# Designing a minibinder for an IclR family transcriptional regulator

The target is an IclR family transcriptional regulator from Actinomycetes.

Target sequence: MAKEPKAQAGSPAGGETSQTLDRGLTVLTLLARNTDGLTAAELAQELSTARAVVYRLLRTLELHRLVGRIDNRYVLGMGIAELASRLRPQLQITVLPVLRRLTEATNSTALLSIADGDQALILLTVEPAESTLHLAIRQGARHPLTLGADGMAILAGRPPAPTDTAEIRRARERGYAVSIGALQAGAAGIAAPITTSDWATASIGIVRLGDDEADIAPSVTEAVTTAAADATRRLLGDVALTAGSA

Starting binder: MSKELELLLLEGKKPYEFPDDPYGDYEITLILKDKDGEKVYLEIAWENGKPKVRLPKRKITIEDEEVAERFKKFINAVLSSLGDDDEIEIID

Co-folded model of the target and the binder:
């Protein structure tokens, strides 16, 4: 790793991590951000290392199907999609108790949404058990990320982009997004991003009757942001805690 | 844990089956419990990029004045949002 002091190579045990693995994972990140692919020369430049090192990394990643190749350009491989397909059930199980608590706190249908391309996919819903009047939304439904509070919350959990609307910028500042009548007249959505990284892929929110943002009590927006933070903590804690804490 | 997974979604739910429709299919349902505990609902389904509204056929009595006002407000919003070519279906 050329960016660290050259003397750091003398204590690999102090690092507690594998530099070679870290470089390989960095290749995946670079390819994810460059959908047209990168050449080995471009990867060597980005990693500040020799092409010979990059070819070995790419060979390993190709053997695991995490990287593919089109001509002389490397792209993410289908093994990425295979690994990702196993995460959705775990995400649902981990977030379910959070959704149940959110539903109870707001007397509204709670939902977990994920980004899938430019759409929000509603991955899990929980309806209030003792409601006299409420809205429900179909689990498995899709809509553009820019259209509902759930999608806008996901976008607000990412670095600022030139295409961000005023609503997305406001959601980033305050920690939650609100939509009024966007998917359906008379419906309001409130959602907050799950921020396990600086590139959000999921959000937690509610859908309820409403036609004016001014009518949304602060206790409701606080419940939503608290739920998203709890989901984030559970997901980060599962990664960190499963290694040692039991 | 695998029980919760089976209970929640893999059986009879379709989060991993994405619609072919590029406009996305979704359904929003207004659910009301009447005085007998029976559900009465209004469904708004998006099929092939067009809304389809399904209304209950039966008489609805809402004793709680606040609930009735919220119900009426939502129904009026839905009906006012429909265009001439949108469908309304009466549910038996």

Every structure and effect on binding described here comes from computation, not experiment.

## p.Leu5Thr + p.Pro19Leu

How does this pair change binding? It is predicted to leave binding about as it is, so the starting design stays. Binder Leu5 packs against target Ile93, a contact the smaller, polar threonine gives up, apparently at little cost. Binder position 19 has no steady contact as either proline or leucine.

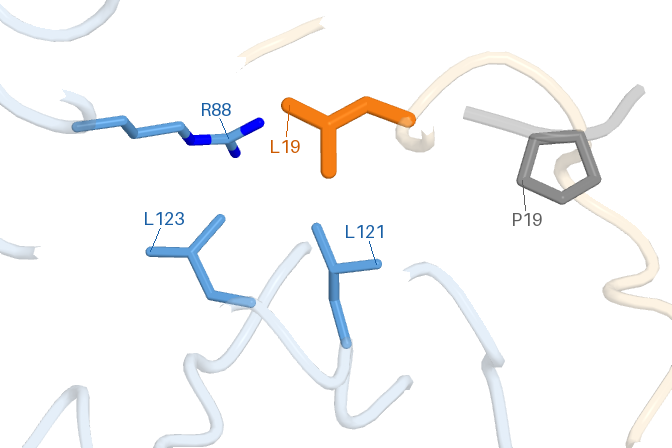
p.Pro19Leu near target Arg88, Leu121 and Leu123, with the old binder laid onto the new pose, the old side chain gray, the new one orange and target residues blue. The close-ups each come from a single predicted structure, whose polar contacts are dashed; a bond that most other predictions lack is treated as absent in the text.

## p.Pro15Thr + p.Arg70His

Would this candidate outcompete the best design so far? No, it is predicted to lose. Binder Arg70 lies against target Leu133 and Leu209, which histidine only grazes. Arginine's long hydrocarbon stem may cover these leucines better than a short, polar ring can. The binder's loop also loses Pro15's faint contact with the target, so the blame may be shared.

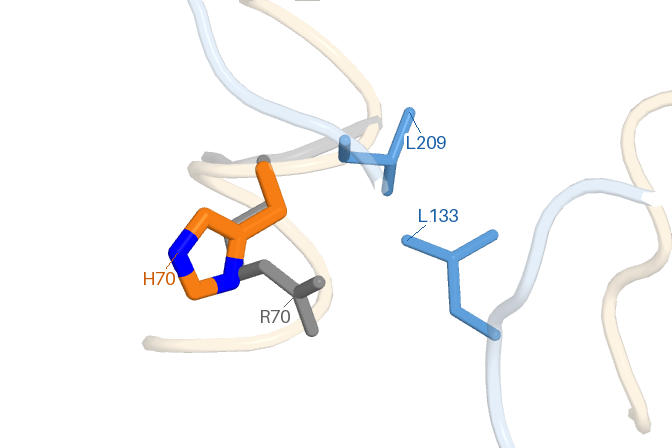
p.Arg70His beside target Leu133 and Leu209.

## p.Phe18Tyr + p.Glu27Val + p.Phe71Trp + p.Lys73Phe

Do these substitutions hurt or help? Neither, by prediction, and none is kept. Binder Phe73 trades lysine's salt bridge with target Asp211 for packing on target Gly186 and Leu209 through Asp211. Binder Val27 keeps its backbone hydrogen bond to target Arg138 and adds packing, while Trp71 still rests on target Leu133. Binder Tyr18 loses phenylalanine's contact with target Leu121. Gains and losses may cancel.

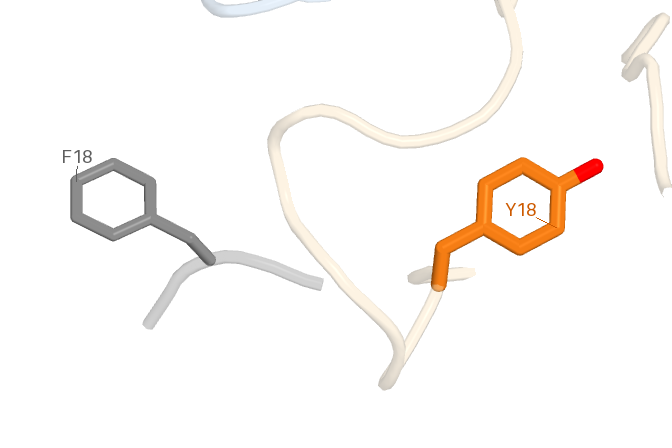
p.Phe18Tyr, with the old binder laid onto the new pose and no target residue close enough to draw.

## p.Leu7Asp + p.Tyr26Phe

Does this candidate retain, exceed or fall short of the binding of the best design so far? It exceeds it in the prediction, and both substitutions carry forward.

Tyr26, in the binder's first strand, packs on target Leu183 and hydrogen bonds to its backbone. Phenylalanine gives up that bond but packs on both Leu183 and Ile137 of the target, suggesting that a fully nonpolar ring suits this patch. Binder position 7 makes no steady contact before or after, though its contribution cannot be separated out.

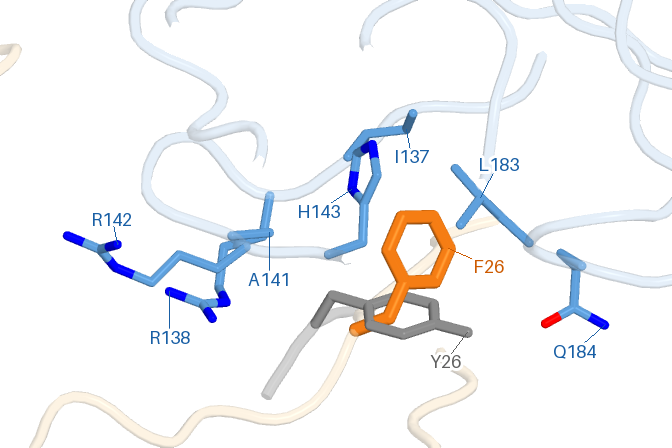
p.Tyr26Phe among target residues including Ile137, Leu183 and Gln184.

## p.Gly24Arg + p.Lys73Arg

Would this candidate be preferred for engaging the target? No, neither it nor the best design so far is predicted to bind better, and it is set aside. Binder Arg73 extends lysine's salt bridge with target Asp211 to reach Asp215 too. Binder Arg24 gains a backbone hydrogen bond to target Arg138 but brings like charges together, which could offset the gains.

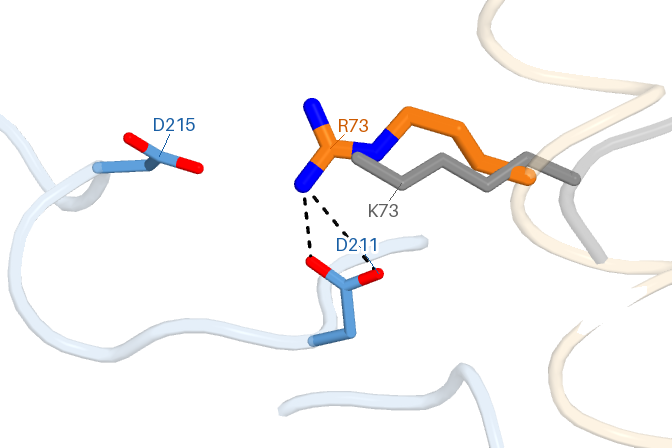
p.Lys73Arg with target Asp211 and Asp215.

## p.Tyr16Gln + p.Arg70Ile + p.Phe74His + p.Val78Tyr

What do these substitutions do to binding? They sharply erode predicted binding, and the pose shifts. Phe74, on the binder's second helix, packs against target Leu135, Gln184, Gly186 and Leu209. Histidine loses Gln184 and, despite a hydrogen bond to the Gly186 backbone, may be too polar beside the leucines.

Binder Gln16 loses tyrosine's packing on target Arg88, Ile70 packs on target Leu133 and Leu209, and Tyr78 only brushes the target. No single culprit is established.

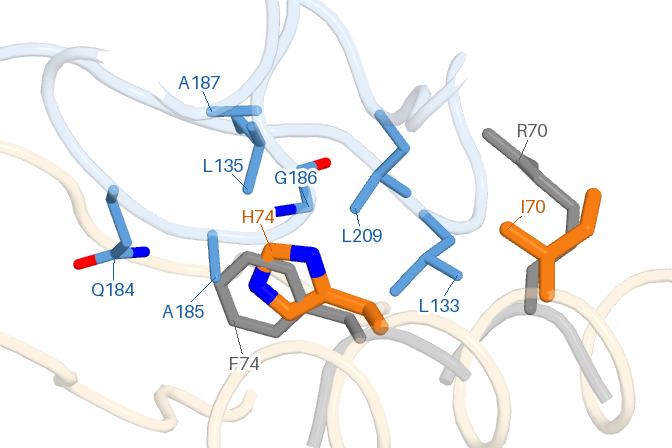
p.Phe74His and p.Arg70Ile near target Leu133, Leu135, Gly186 and Leu209.

## p.Phe18Leu + p.Phe26Arg + p.Glu27Ala + p.Ala77Met

Could this candidate beat the best design so far? No, it would plausibly lose. Binder Arg26 scarcely reaches target Leu183 and leaves Ile137, consistent with that patch preferring a nonpolar ring. Binder Ala27 cannot form glutamate's salt bridge with target Arg138, and Leu18 loosens the contact with target Arg88. Binder Met77 adds packing on target Gly186 and Asp211, apparently without making up the difference.

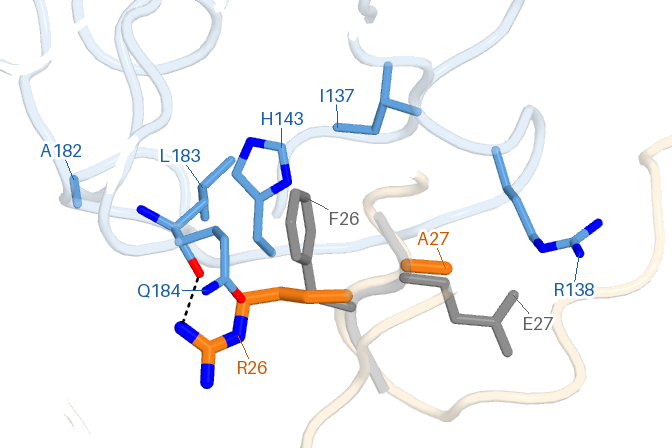
p.Glu27Ala and p.Phe26Arg near target Ile137, Arg138 and Leu183.

## p.Leu9Ile + p.Lys13Arg + p.Phe71Tyr + p.Val78Gly

Is this combination a help or a hindrance? It is predicted to hurt. Binder Ile9 loses leucine's packing on target Ile93, Arg13 stays out of steady contact, and Tyr71 keeps target Leu133. Binder Val78 only skims the target, but glycine could loosen its helix. The pose shifts, and binder Glu27 loses its salt bridge with target Arg138.

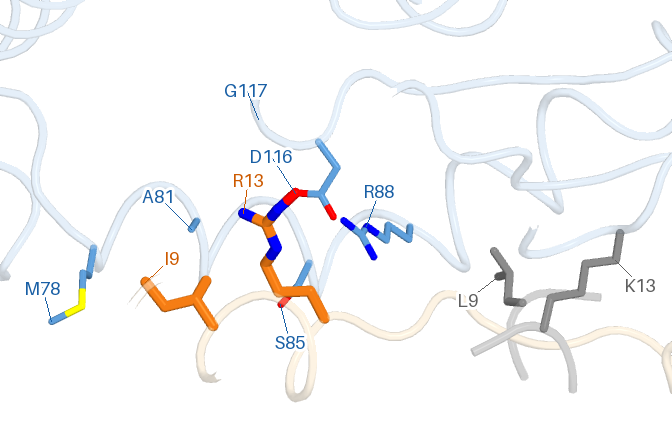
p.Lys13Arg and p.Leu9Ile near target Met78, Ser85 and Arg88, with the old binder laid onto the new pose.

## p.Leu30Met + p.Phe74Trp

Does this pair match, surpass or fall short of the best design so far? Its predicted binding falls far short. Binder Leu30 and Phe74 both pack on target Leu135 and Leu209. Met30 loses Leu209, Trp74 loses target Gln184, and binder Phe71 comes away from target Leu133. Both replacements are hydrophobic, so this cluster seems to need the right shape as well as the right chemistry.

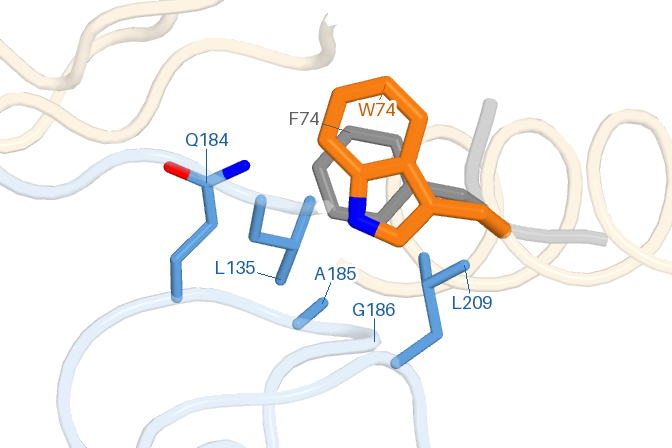
p.Phe74Trp with target Leu135, Gln184, Ala185, Gly186 and Leu209.

## p.Pro15Phe + p.Ile28Tyr

Is this candidate preferable to the best design so far? No, their predicted binding is similar, so nothing changes. Binder Tyr28 keeps isoleucine's contacts with target Ile137 and Gln184 and adds Leu135. Binder Phe15 packs on target Leu123, whereas proline meets target Pro89. Larger rings seem to fit without offering a net advantage.

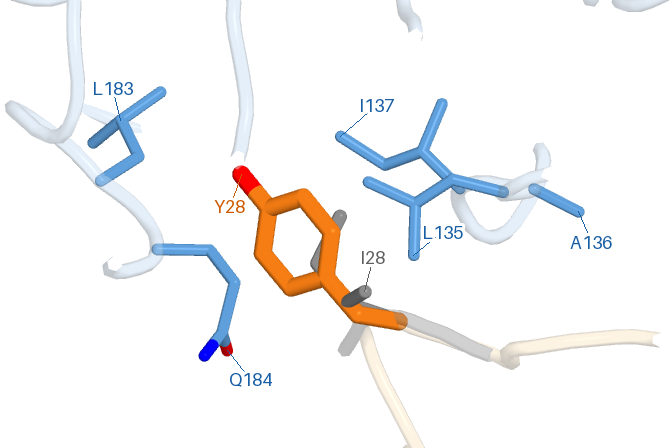
p.Ile28Tyr near target Leu135, Ile137 and Gln184.

## p.Pro22Val + p.Val78Ser

How do these substitutions affect binding? They are expected to erode it. Binder Ser78 gains a hydrogen bond to target Gln184, while Val22 loses proline's light touch on target Arg142. Elsewhere, the binder's Glu27 loses its salt bridge with target Arg138, and its Lys33 and Val67 stop packing on target Thr132. These indirect losses may outweigh the new bond.

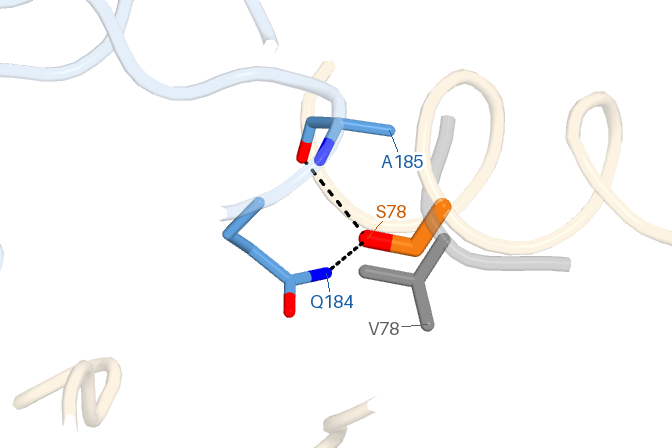
p.Val78Ser beside target Gln184 and Ala185.

## p.Gly24Glu + p.Val67Leu + p.Lys73Phe + p.Val78Ile

Would this candidate win the target from the best design so far? No, it is predicted to lose by a wide margin. Binder Leu67 keeps target Leu133 but loses Thr132, while Glu24 and Ile78 make only glancing contacts. Binder Phe73 again swaps the salt bridge to target Asp211 for packing, a trade tolerated earlier and so unlikely to explain everything. Binder Leu30 also leaves target Leu209, hinting at a disturbed hydrophobic cluster.

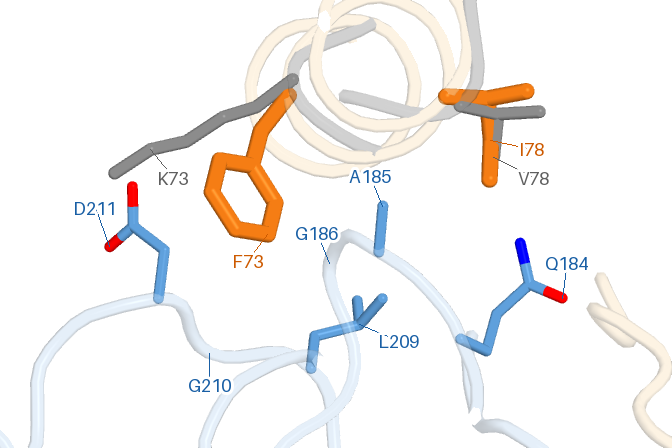
p.Lys73Phe and p.Val78Ile near target Gln184, Gly186, Leu209 and Asp211.

## p.Glu11Asn + p.Pro22Ile + p.Ile28Thr + p.Leu32Ile

Does this set hurt or help? It helps predicted binding, and all four substitutions join the best design so far. Binder Thr28 gives up packing on target Ile137 but hydrogen bonds to target Gln184 while still packing against it. Threonine's branched shape suits a strand, and its hydroxyl suits glutamine's amide. Binder Ile32 keeps target Leu133, Ile22 grazes target Arg138, and Asn11 has no steady contact.

The pose also shifts. The binder's Tyr16 and Phe18 now pack on target Ala136, and Tyr16 gains a backbone hydrogen bond to target Glu127. That may outweigh the lost backbone bond between binder Glu27 and target Arg138, but the credit belongs to the set.

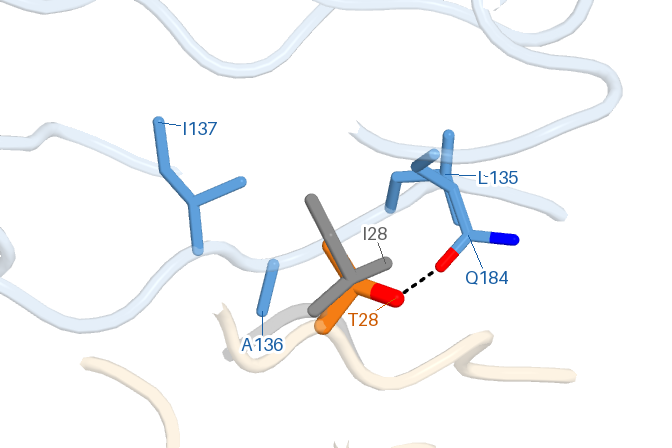
p.Ile28Thr with target Leu135, Ala136, Ile137 and Gln184.

## p.Glu6Arg + p.Phe18Tyr + p.Thr28Ser + p.Ala77His

Does this candidate keep, improve on or fall below the binding of the best design so far? The prediction puts it far below. Binder Phe18 now packs on target Ala136, Ile137 and Arg138, and tyrosine loses all of this. The same substitution appeared in a neutral candidate earlier, when the ring sat elsewhere and perhaps mattered less.

Binder Ser28 keeps the hydrogen bond to target Gln184 but, lacking threonine's methyl, loses the packing. Binder His77's new bond to target Asp211 and Arg6's brush with target Ile93 do not appear to compensate.

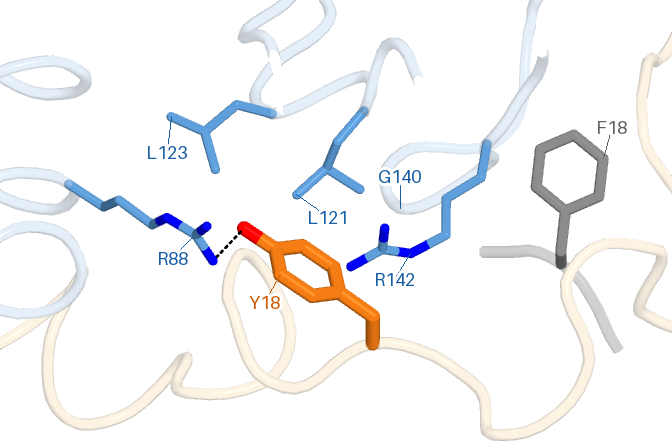
p.Phe18Tyr near target Arg88, Leu121 and Leu123, with the old binder laid onto the new pose.

## p.Asp21Ser + p.Arg70Lys

Would this pair be the better choice for engaging the target? No, the best design so far is predicted to bind better. Binder Arg70 packs on target Leu133 and hydrogen bonds to its backbone. Lysine keeps the charge but makes only faint contact, suggesting charge alone is insufficient. Binder position 21 has no steady contact either way, yet nearby Tyr16 and Phe18 come off target Ala136.

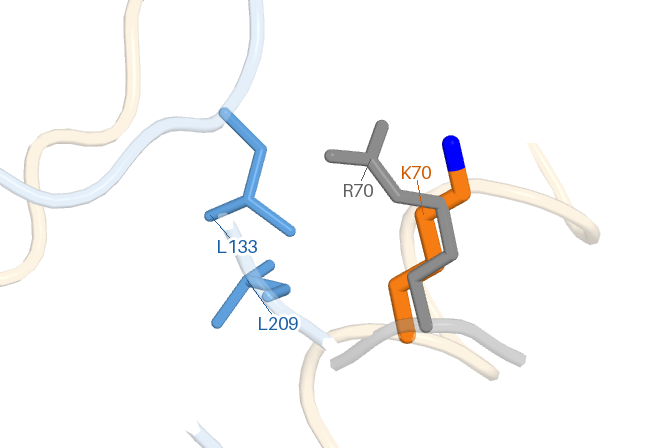
p.Arg70Lys beside target Leu133 and Leu209.

## p.Lys13Leu + p.Phe18Met + p.Val67Leu + p.Phe74Met

What happens to binding with these substitutions? Predicted binding drops steeply, and the binder cannot be placed reliably, so its new contacts are unknown. Flexible methionines replace the binder's Phe18 and Phe74 rings, plausibly weakening both anchors. The binder's Val67, on target Leu133, and Lys13, at the fringe, change too and may contribute.

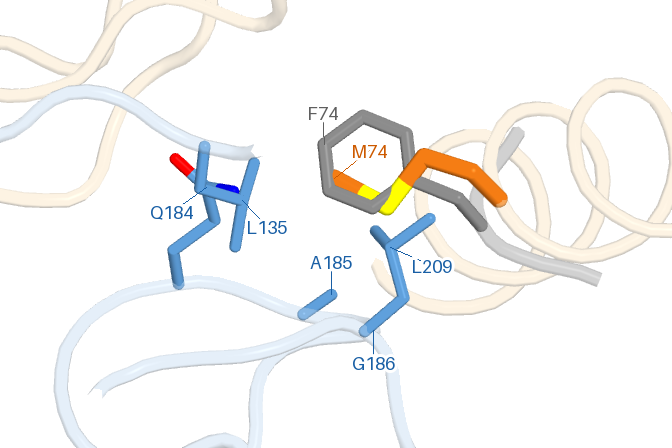
p.Phe74Met with target Leu135, Gln184, Ala185, Gly186 and Leu209.

## p.Glu6Ile + p.Asp21Ser

Might this candidate outcompete the best design so far? No, it is expected to lose heavily. Neither binder position has a steady target contact before or after, so direct contacts do not explain the result. The pose shifts, and binder Tyr16 and Phe18 again leave target Ala136. Both candidates carrying p.Asp21Ser show this, so aspartate may help shape the loop, though it is never replaced alone.

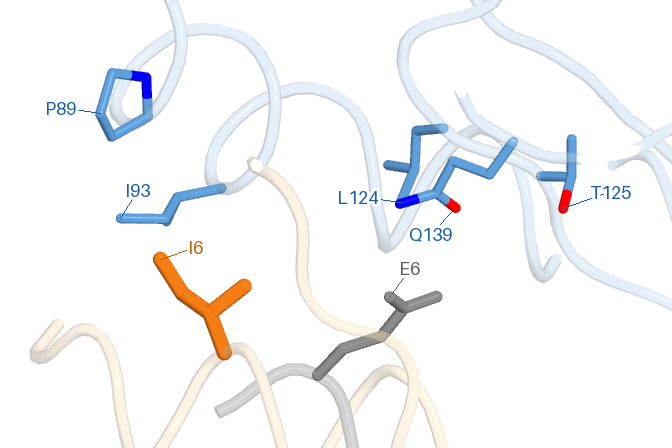
p.Glu6Ile near target Pro89, Ile93 and Leu124.

## p.Leu9Ala + p.Leu10Met + p.Ile44Ala + p.Ala77Leu

Do these changes help or hurt? They hurt predicted binding badly. Binder Ala9 loses leucine's packing on target Leu96 and its backbone hydrogen bond to target Arg100, and Met10 loses light contact with the same pair. Binder Ala44 still grazes target Gln184, while Leu77 packs on target Gly186 and Asp211. The pose shifts and the binder's loop leaves target Ala136, perhaps because smaller side chains support the fold less well.

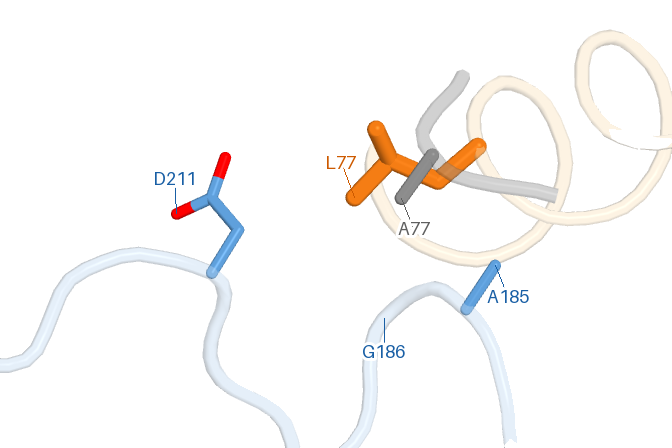
p.Ala77Leu beside target Ala185, Gly186 and Asp211.

## The resulting design

The best design overall carries p.Leu7Asp + p.Glu11Asn + p.Pro22Ile + p.Tyr26Phe + p.Ile28Thr + p.Leu32Ile. It is predicted to bind far better than the start, with a confidently modelled interface.

Final binder: MSKELEDLLLNGKKPYEFPDDIYGDFETTLIIKDKDGEKVYLEIAWENGKPKVRLPKRKITIEDEEVAERFKKFINAVLSSLGDDDEIEIID

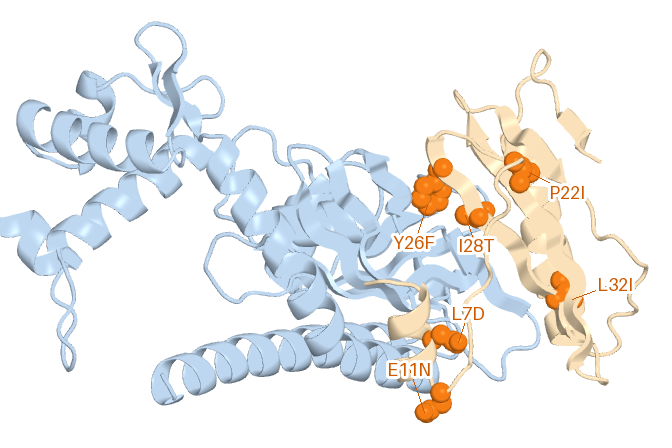
The whole final complex, with the target pale blue, the binder pale orange and side chains that differ from the start as orange spheres.

## What this target wants from a binder

The predictions favor a strand paired with the target's backbone, with binder Thr29, Ile31 and Lys33 bonding to target Ala136, His134 and Thr132. Beside it, target Leu133, Leu135 and Leu209 call for well-fitted nonpolar side chains, supplied by binder Leu30, Ile32, Val67 and Phe74. Binder Arg70 adds both packing and a hydrogen bond at target Leu133.

They also favor nonpolar rings at binder positions 18 and 26, around target Ile137, and leucine at binder position 9 against target Leu96. Binder Tyr16 helps seat the loop on target Ala136. Among polar contacts, binder Thr28 and Trp46 both bond to and pack on target Gln184, while binder Glu27 and Lys73 pair with target Arg138 and Asp211. Binder position 73 appears comparatively tolerant.

Because substitutions come in groups, the cautions are inferences. The predictions disfavor replacing binder Phe74, Arg70 or Val78, enlarging Val67 or Ala77, and disturbing the loop around Phe18 and Asp21. A new contact is a poor trade if it unseats the packing already in place.